# Interface mutations in a nanobody designed against trans-2-decenoyl-[acyl-carrier-protein] isomerase

The target is a bacterial trans-2-decenoyl-[acyl-carrier-protein] isomerase.

Target sequence: MMDQVDIFLPHNGGTKGLGFIQGSKIVDPEEWFFKAHFYQDPVWPGSLGLEAFLQLLRYAALSYWPQYTETHRFEPIAVGLEHTWAYRGQVIPSNKKVVVDCSIVKKEESPHPLLLGSGFLRVDGTPIYEMTNFGLRLVPNS

Starting nanobody, numbered sequentially along the chain: QVQLQESGGGLVQPGGSLRLSCAASGTISRSAVLGWYRQAPGKERELVASIFLVDNPKYAESVEGRFTISRDNVKNTLYLQMNSLKPEDTAMYYCRDLTTRSWGQGTQVTVSS

A model of the two together, with the target as the first chain:
Amino acid sequence: MMDQVDIFLPHNGGTKGLGFIQGSKIVDPEEWFFKAHFYQDPVWPGSLGLEAFLQLLRYAALSYWPQYTETHRFEPIAVGLEHTWAYRGQVIPSNKKVVVDCSIVKKEESPHPLLLGSGFLRVDGTPIYEMTNFGLRLVPNS
Amino acid sequence: QVQLQESGGGLVQPGGSLRLSCAASGTISRSAVLGWYRQAPGKERELVASIFLVDNPKYAESVEGRFTISRDNVKNTLYLQMNSLKPEDTAMYYCRDLTTRSWGQGTQVTVSS
């Protein structure tokens, strides 16, 4: 989970000028290691990077549509153009900081609020993941 | 568990001003989405204003230009400055952490001549 959101530009910024959000997490070699007897290569699992990116989208969606917090829930959606993930490295215990950014590439209100984002995960400044067309939808609770 | 406590409500004449405060008794995440809601008698609770970080406010159309939401992360406090108050602003006002869905207890605002 991201430690904090550092930047949010709700109306400008990003690759489409539709919005930008950036969050960060300090790497703690004690917190994210799997137990050594089970795994021999202590790396940050790729799924945690994806979850961090989706957390940024959730924060943005809550900021755009706070009126739905009582009546709606997030529905995870399969990411669109099938995930042009570029893998150039891993997060390892000697790293210090992960920064994830998200450009809003689509924002729709009807029939349900939908937010799509694309962006990068950087470790100590080096981009190692690229995420494309990840999305969240707010759907009614009932 | 974070407890939210509103203060600053009261009776005011039309055109007057009030400043509401919401103090947290625990730790609120710096990334929390915070908001003010209001509920008038016989009506549903409605979102009045929300803020993400310290500079990303959003307002209901009925209060835009008159109300200002702000946040002080050092004091762990959320504010609502209410200017040019109208009788239709009369309601119980609630602070909320929209991220955790936690509510405050509310403070009454009454606008009457």
């Amino acid at each position: 989970m991201m430690d904090q959101v550092d930047i949010f530009l709700p109306h400008n910024g990003g690759t489409k000028g539709l919005g930008f959000i950036q969050g960060s997490k300090i790497v703690d070699p004690e917190e994210w290691f799997f137990k050594a007897h089970f795994y021999q290569d202590p790396v940050w699992p790729g799924s945690l990077g994806l979850e961090a990116f989706l957390q940024l989208l959730r924060y943005a969606a809550l900021s755009y549509w706070p009126q739905y917090t009582e009546t709606h829930r997030f529905e995870p959606i399969a990411v669109g153009l099938e995930h042009t993930w570029a893998y150039r490295g891993q997060v390892i215990p000697s790293n210090k900081k992960v920064v994830v950014d998200c450009s809003i590439v689509k924002k729709e209100e009807s029939p349900h609020p939908l937010l799509l984002g694309s962006g990068f995960l950087r470790v100590d400044g080096t981009p190692i993941y690229e995420m494309t067309n990840f999305g969240l939808r707010l759907v009614p609770n009932s | 568990q974070v407890q939210l406590q509103e203060s600053g409500g009261g009776l005011v004449q039309p055109g007057g001003s009030l400043r509401l405060s919401c103090a947290a008794s625990g730790t609120i995440s710096r990334s929390a989405v915070l908001g003010w809601y209001r509920q008038a008698p016989g009506k549903e609770r409605e979102l009045v204003a929300s803020i993400f970080l310290v500079d990303n406010p959003k307002y209901a159309e009925s209060v835009e230009g008159r109300f200002t939401i702000s946040r002080d992360n050092v004091k762990n406090t959320l504010y609502l400055q209410m200017n040019s108050l109208k009788p239709e602003d009369t309601a119980m006002y609630y602070c909320r952490d929209l991220t955790t869905r936690s509510w405050g207890q509310g403070t009454q605002v009454t606008v009457s001549s």

All structures and mutational effects described here are computed, and none has been measured experimentally.

## 1. L53Y + N56F

The first mutant places aromatic side chains at two CDR2 positions. Nanobody L53 only grazes target V5, I7 and F8, while N56 packs against target F8 and P10.

The pair is predicted to be strongly damaging, and the starting design remains the parent. No reliable binding pose emerges. Two large rings may crowd the surface around target F8, but their effects cannot be separated.

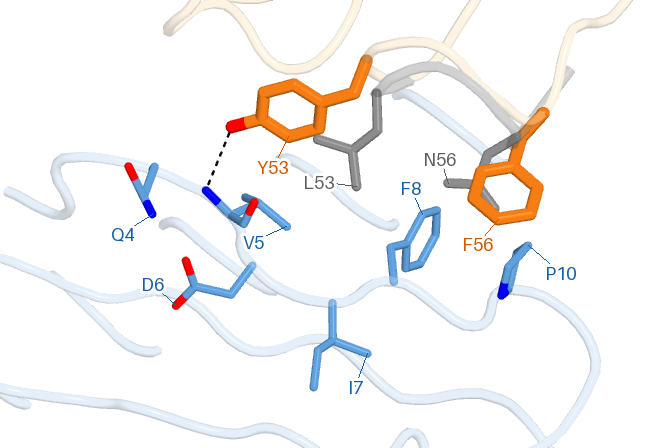
L53Y + N56F near target V5, I7, F8 and P10, with old side chains in gray, new ones in orange and target residues in blue. The close-ups each come from a single predicted structure, whose polar contacts are dashed; the discussion ignores those that don't recur across predictions.

## 2. R30L

R30, in CDR1, forms a hydrogen bond with Q4 on a target strand. Its replacement by leucine is predicted to be highly damaging and is not kept.

The mutant cannot be placed on the target with confidence. A leucine side chain has neither charge nor hydrogen-bonding groups, so the loss of a polar partner for Q4 is a possible cause.

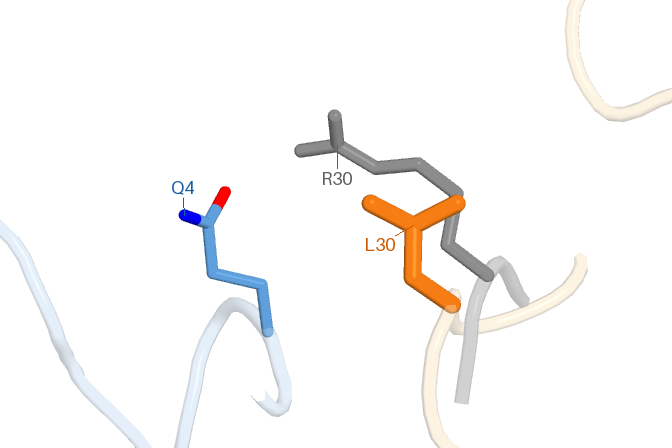
R30L beside target Q4.

## 3. K58W

In CDR2, K58 donates a hydrogen bond to the backbone of target Y64 and packs against target P66. Tryptophan at this position is predicted to be strongly advantageous, and the mutant becomes the parent.

W58 gives up the hydrogen bond and lies against both P66 and Q67 in this helical part of the target. Aromatic rings stack well on proline, and the broad indole probably covers this surface better than a flexible lysine. Elsewhere, framework Y37 gains a hydrogen bond to target E70. Nanobody L47 loses its packing on Q67, and R96 loses its packing on E70 while keeping a salt bridge to it.

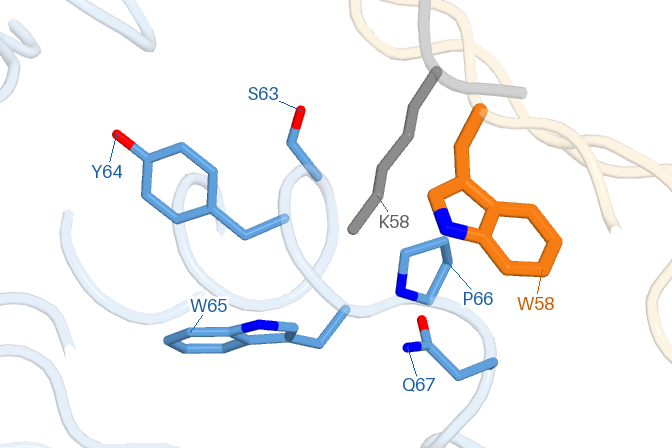
K58W with target Y64, P66, Q67 and their neighbours.

## 4. L53F + T99I

Both residues are marginal contacts in the parent: L53 brushes target V5 and F8, and T99, in CDR3, brushes target Y59. Together, the mutations are predicted to be severely damaging, so the K58W parent stands.

I99 now packs against Y59, but F53 makes only glancing contact with target V5 and D6, and nanobody V33 loses its packing on target L62. The added bulk may shift the loops without burying much new surface, although these modest changes do not fully explain so large a penalty.

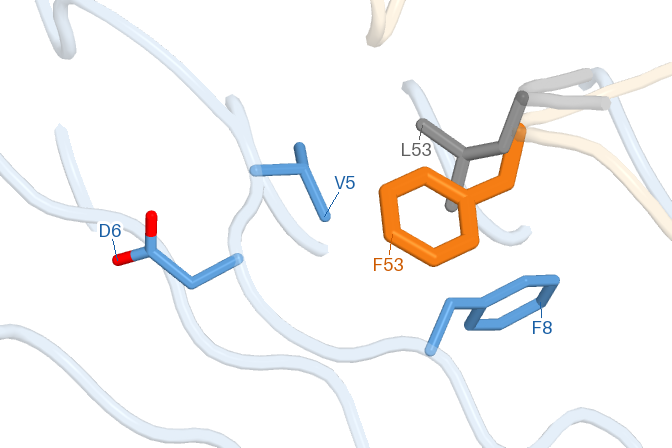
L53F near target V5, D6 and F8.

## 5. L98S

CDR3 residue L98 rests on target P66 and T69. Shortening it to serine is predicted to be strongly damaging, and the leucine is retained.

No dependable pose is obtained. A small, polar serine would presumably leave uncovered the nonpolar surface that leucine buries beside P66.

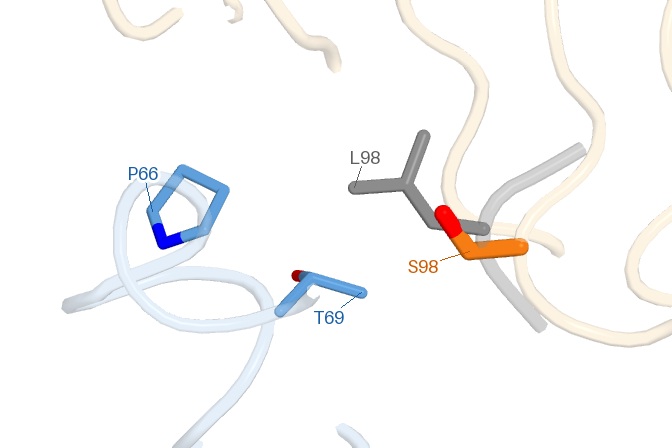
L98S laid onto the parent's pose, with target P66 and T69.

## 6. N56K

This mutant changes only N56, the CDR2 residue that packs against target F8 and P10. The lysine is predicted to be highly damaging and is discarded.

The model finds no convincing complex. Lysine is longer than asparagine and carries a charge that neither F8 nor P10 can neutralize, so the site may prefer a compact, neutral side chain.

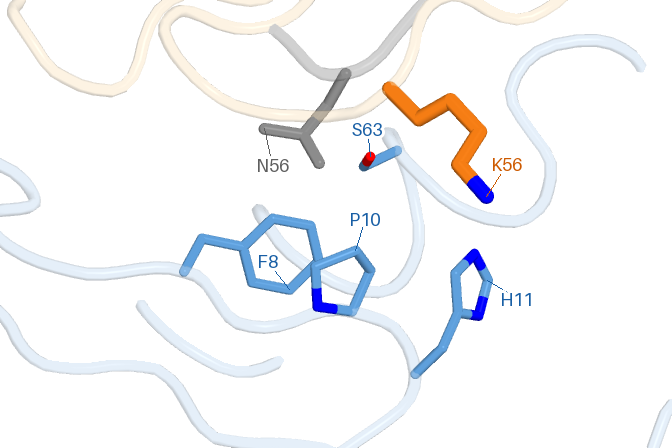
N56K laid onto the parent's pose, near target F8, P10, H11 and S63.

## 7. R96K + T99R

In CDR3, R96 forms a salt bridge with E70 in a target loop, and T99 scarcely reaches target Y59. The double mutation is predicted to be advantageous, and both changes join K58W in the new parent.

K96 preserves the salt bridge, although nanobody Y37 loses its hydrogen bond to E70. R99 forms a hydrogen bond with Y59 and packs against both Y59 and L62 of the target. Arginine suits such a site because its aliphatic stem can lie on nonpolar side chains while its tip donates hydrogen bonds. These contacts are a plausible source of the gain, but neither mutation is tested alone.

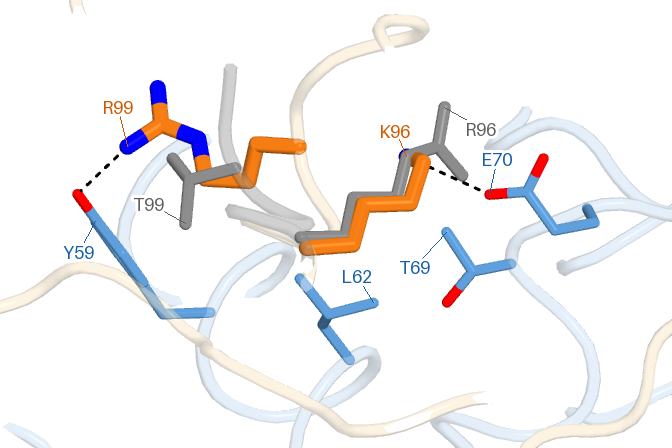
R96K + T99R with target Y59, L62, T69 and E70.

## 8. R30D + L53V

In the current parent, R30 makes only slight contact with target Q4, as does L53 with target V5 and F8. Reversing the charge at 30 while shortening the side chain at 53 is predicted to be severely damaging, and neither change is kept.

The mutant has no reliable pose, which the loss of such light contacts does not explain. These residues might help to shape their loops, or D30 might be repelled by the target's acidic D3.

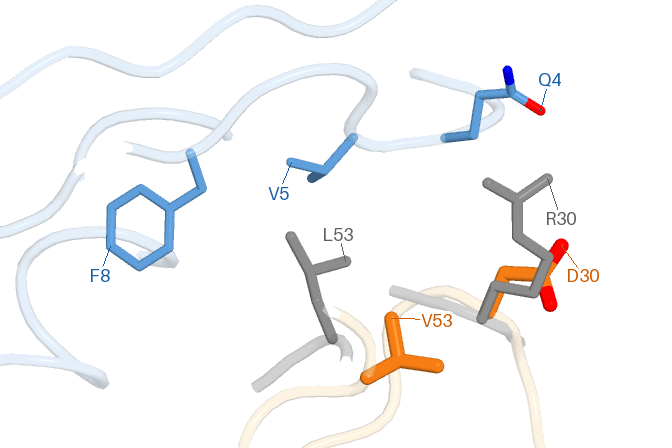
R30D + L53V near target Q4, V5 and F8.

## 9. V33I

V33, in CDR1, packs against target L62, and isoleucine extends it by a single carbon. The change is predicted to be strongly damaging, leaving the parent as it is.

I33 reaches target Y59 as well as L62. Nanobody A32 gains packing on target V5 and Y59, and L53 on V5. However, nanobody S31 loses its hydrogen bond to the V5 backbone and its packing on both V5 and Y59. The extra bulk appears to displace CDR1, trading a well-placed anchor for less useful contacts.

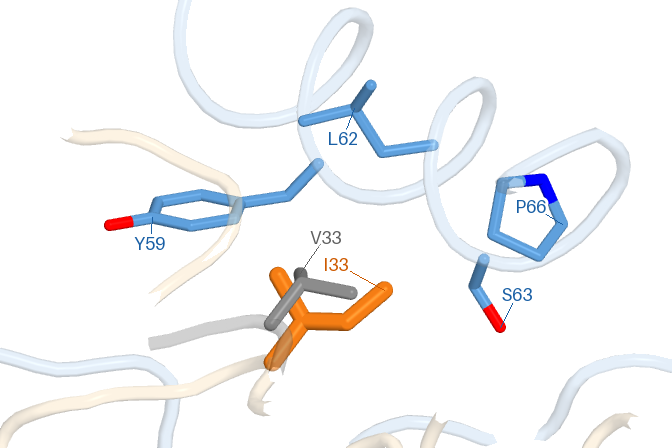
V33I with target Y59, L62, S63 and P66.

## 10. S31N + K96H

These mutations alter two polar contacts: S31 hydrogen-bonds to the backbone of target V5 while packing on V5 and Y59, and K96 pairs with target E70. The combination is predicted to be highly damaging and is not carried forward.

No credible pose is found. Asparagine may be too large for the serine's position, and histidine, shorter than lysine and mostly uncharged at neutral pH, is a poor salt-bridge partner. Either could be responsible.

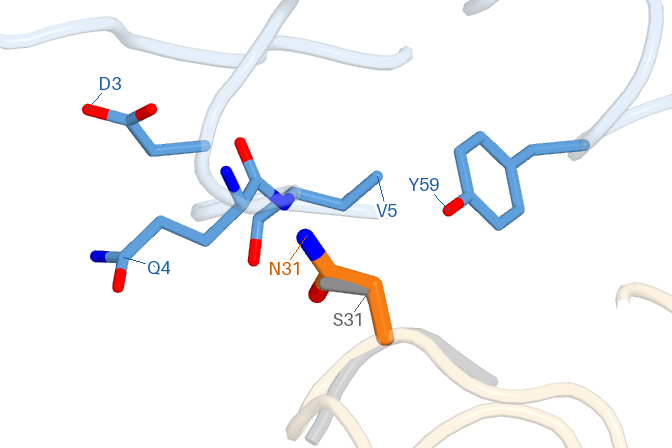
S31N laid onto the parent's pose, near target D3, Q4, V5 and Y59.

## 11. R30F + N56T

Here R30, which skims target Q4, becomes aromatic, and N56, which lies against target F8 and P10, becomes beta-branched. This mutant is predicted to be severely damaging, and the parent is unchanged.

Its placement on the target is uncertain. Threonine is compact and neutral, so position 56 may need the particular shape of asparagine, but R30F could equally account for the result.

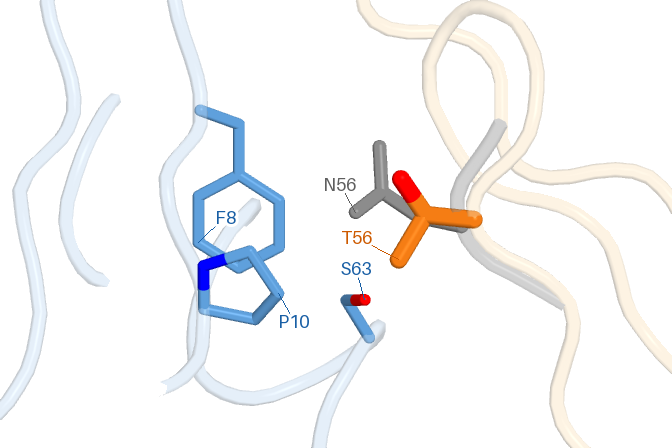
N56T laid onto the parent's pose, near target F8, P10 and S63.

## 12. R30L + R99Y

R30 is in light contact with target Q4, whereas R99 hydrogen-bonds to target Y59 and packs on Y59 and L62. Exchanging both arginines is predicted to be strongly damaging, so both stay.

L30 packs on target D3, and its backbone forms a hydrogen bond with Y59. Y99 spreads over target Q55, R58, Y59 and L62 but lacks the arginine's hydrogen bond. Nanobody A32 gains packing on target V5 and Y59, and Y37 regains its bond to target E70. As with V33I, however, S31 loses its hydrogen bond and packing, suggesting again that additional contacts do not compensate for a displaced CDR1.

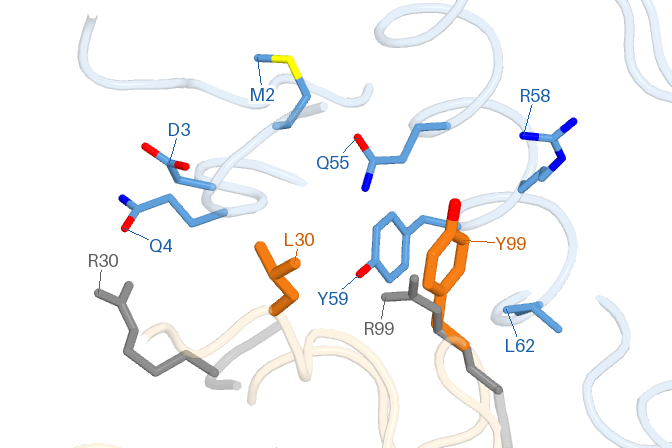
R30L + R99Y with target residues including D3, Q4, Q55, R58, Y59 and L62.

## 13. F52L + L98N

F52, in CDR2, bridges the target's strand residues V5, F8 and I21 and its helical residues Y59 and S63. L98 packs on target P66. Mutating the two is predicted to be highly damaging, and the mutant is dropped.

No trustworthy pose results. Leucine probably underfills the largely hydrophobic site of the phenyl ring, while asparagine, like serine before it, puts a polar group against P66. The share of each is unknown.

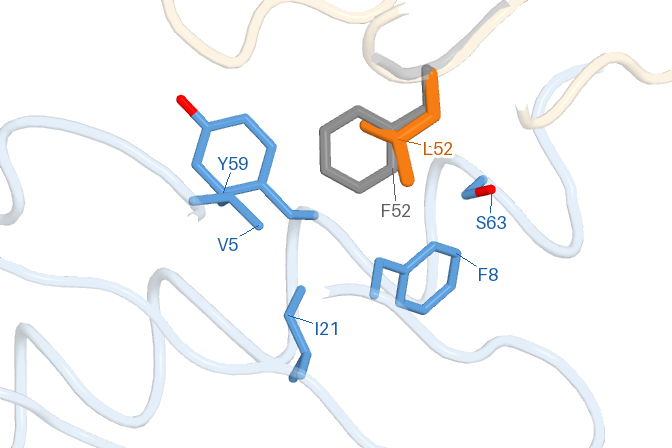
F52L laid onto the parent's pose, among target V5, F8, I21, Y59 and S63.

## 14. K96R + R99I

This mutant restores arginine at K96, the partner of target E70, and puts isoleucine in place of R99, which engages target Y59 and L62. It is predicted to be damaging, though not severely, and is not adopted.

R96 maintains the salt bridge and nanobody Y37 recovers its bond to E70. I99 packs only on Y59, without the hydrogen bond or the L62 contact, and nanobody S31 loses its packing on Y59. The shorter reach of isoleucine is the likely cost. This sequence differs from mutant 4 only in keeping L53, and its milder penalty against a better parent suggests that L53F is harmful.

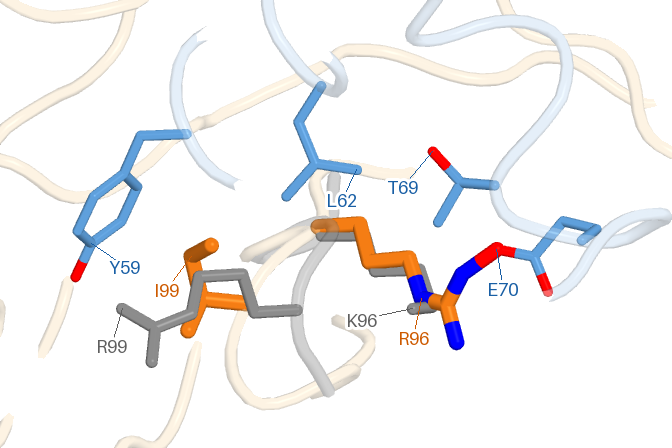
K96R + R99I with target Y59, L62, T69 and E70.

## 15. S50Y + N56D

In CDR2, S50 packs against target P66, and N56 against target F8 and P10. The two mutations together are predicted to be strongly damaging, and the parent is retained.

No pose can be assigned with confidence. Tyrosine may not fit where nanobody W58 and L98 already surround P66, and aspartate, although shaped like asparagine, brings a charge to a nonpolar surface. The two explanations cannot be distinguished.

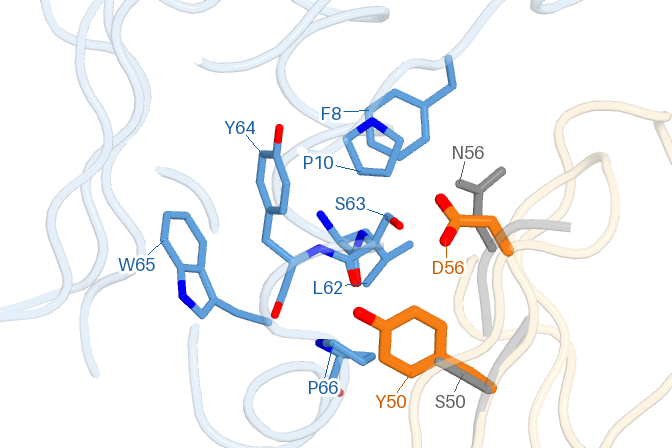
S50Y + N56D laid onto the parent's pose, near target F8, P10, S63 and P66.

## Best design and target preferences

The best design is mutant 7, carrying K58W + R96K + T99R. It is predicted to be far better than the starting nanobody, with moderate confidence in its modelled interface.

Final sequence: QVQLQESGGGLVQPGGSLRLSCAASGTISRSAVLGWYRQAPGKERELVASIFLVDNPWYAESVEGRFTISRDNVKNTLYLQMNSLKPEDTAMYYCKDLRTRSWGQGTQVTVSS

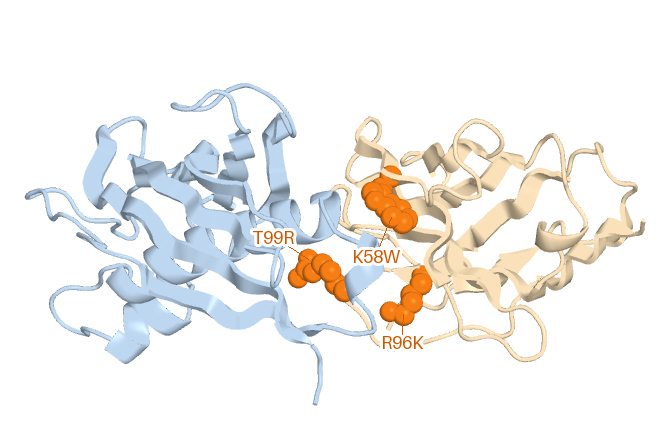
The final complex, with the target in pale blue, the nanobody in pale orange and the side chains that differ from the start as orange spheres.

The predictions favor nonpolar coverage of target P66, provided by a broad aromatic at nanobody position 58 and leucine at 98, with L47 and the small S50 alongside. K58W is the only improvement traced to a single mutation. In the model, F52 fills the site formed by target V5, F8, I21, Y59 and S63, while the compact, neutral N56 covers F8 and P10.

In CDR3, the predictions favor arginine at 99, which both packs and hydrogen-bonds at the target's Y59 and L62 patch, together with a positive residue at 96 facing target E70. Framework Y37 and W103 also pack against that glutamate. In CDR1, they favor a small S31 bonded to the target V5 backbone and a residue no larger than valine at 33, against target L62.

The changes to avoid are added bulk that dislodges S31, polar residues at 98 and charge at 56. Every mutant altering R30, L53 or N56 is predicted to be strongly damaging, although most carry a second mutation, so even a light contact should not be assumed free to change.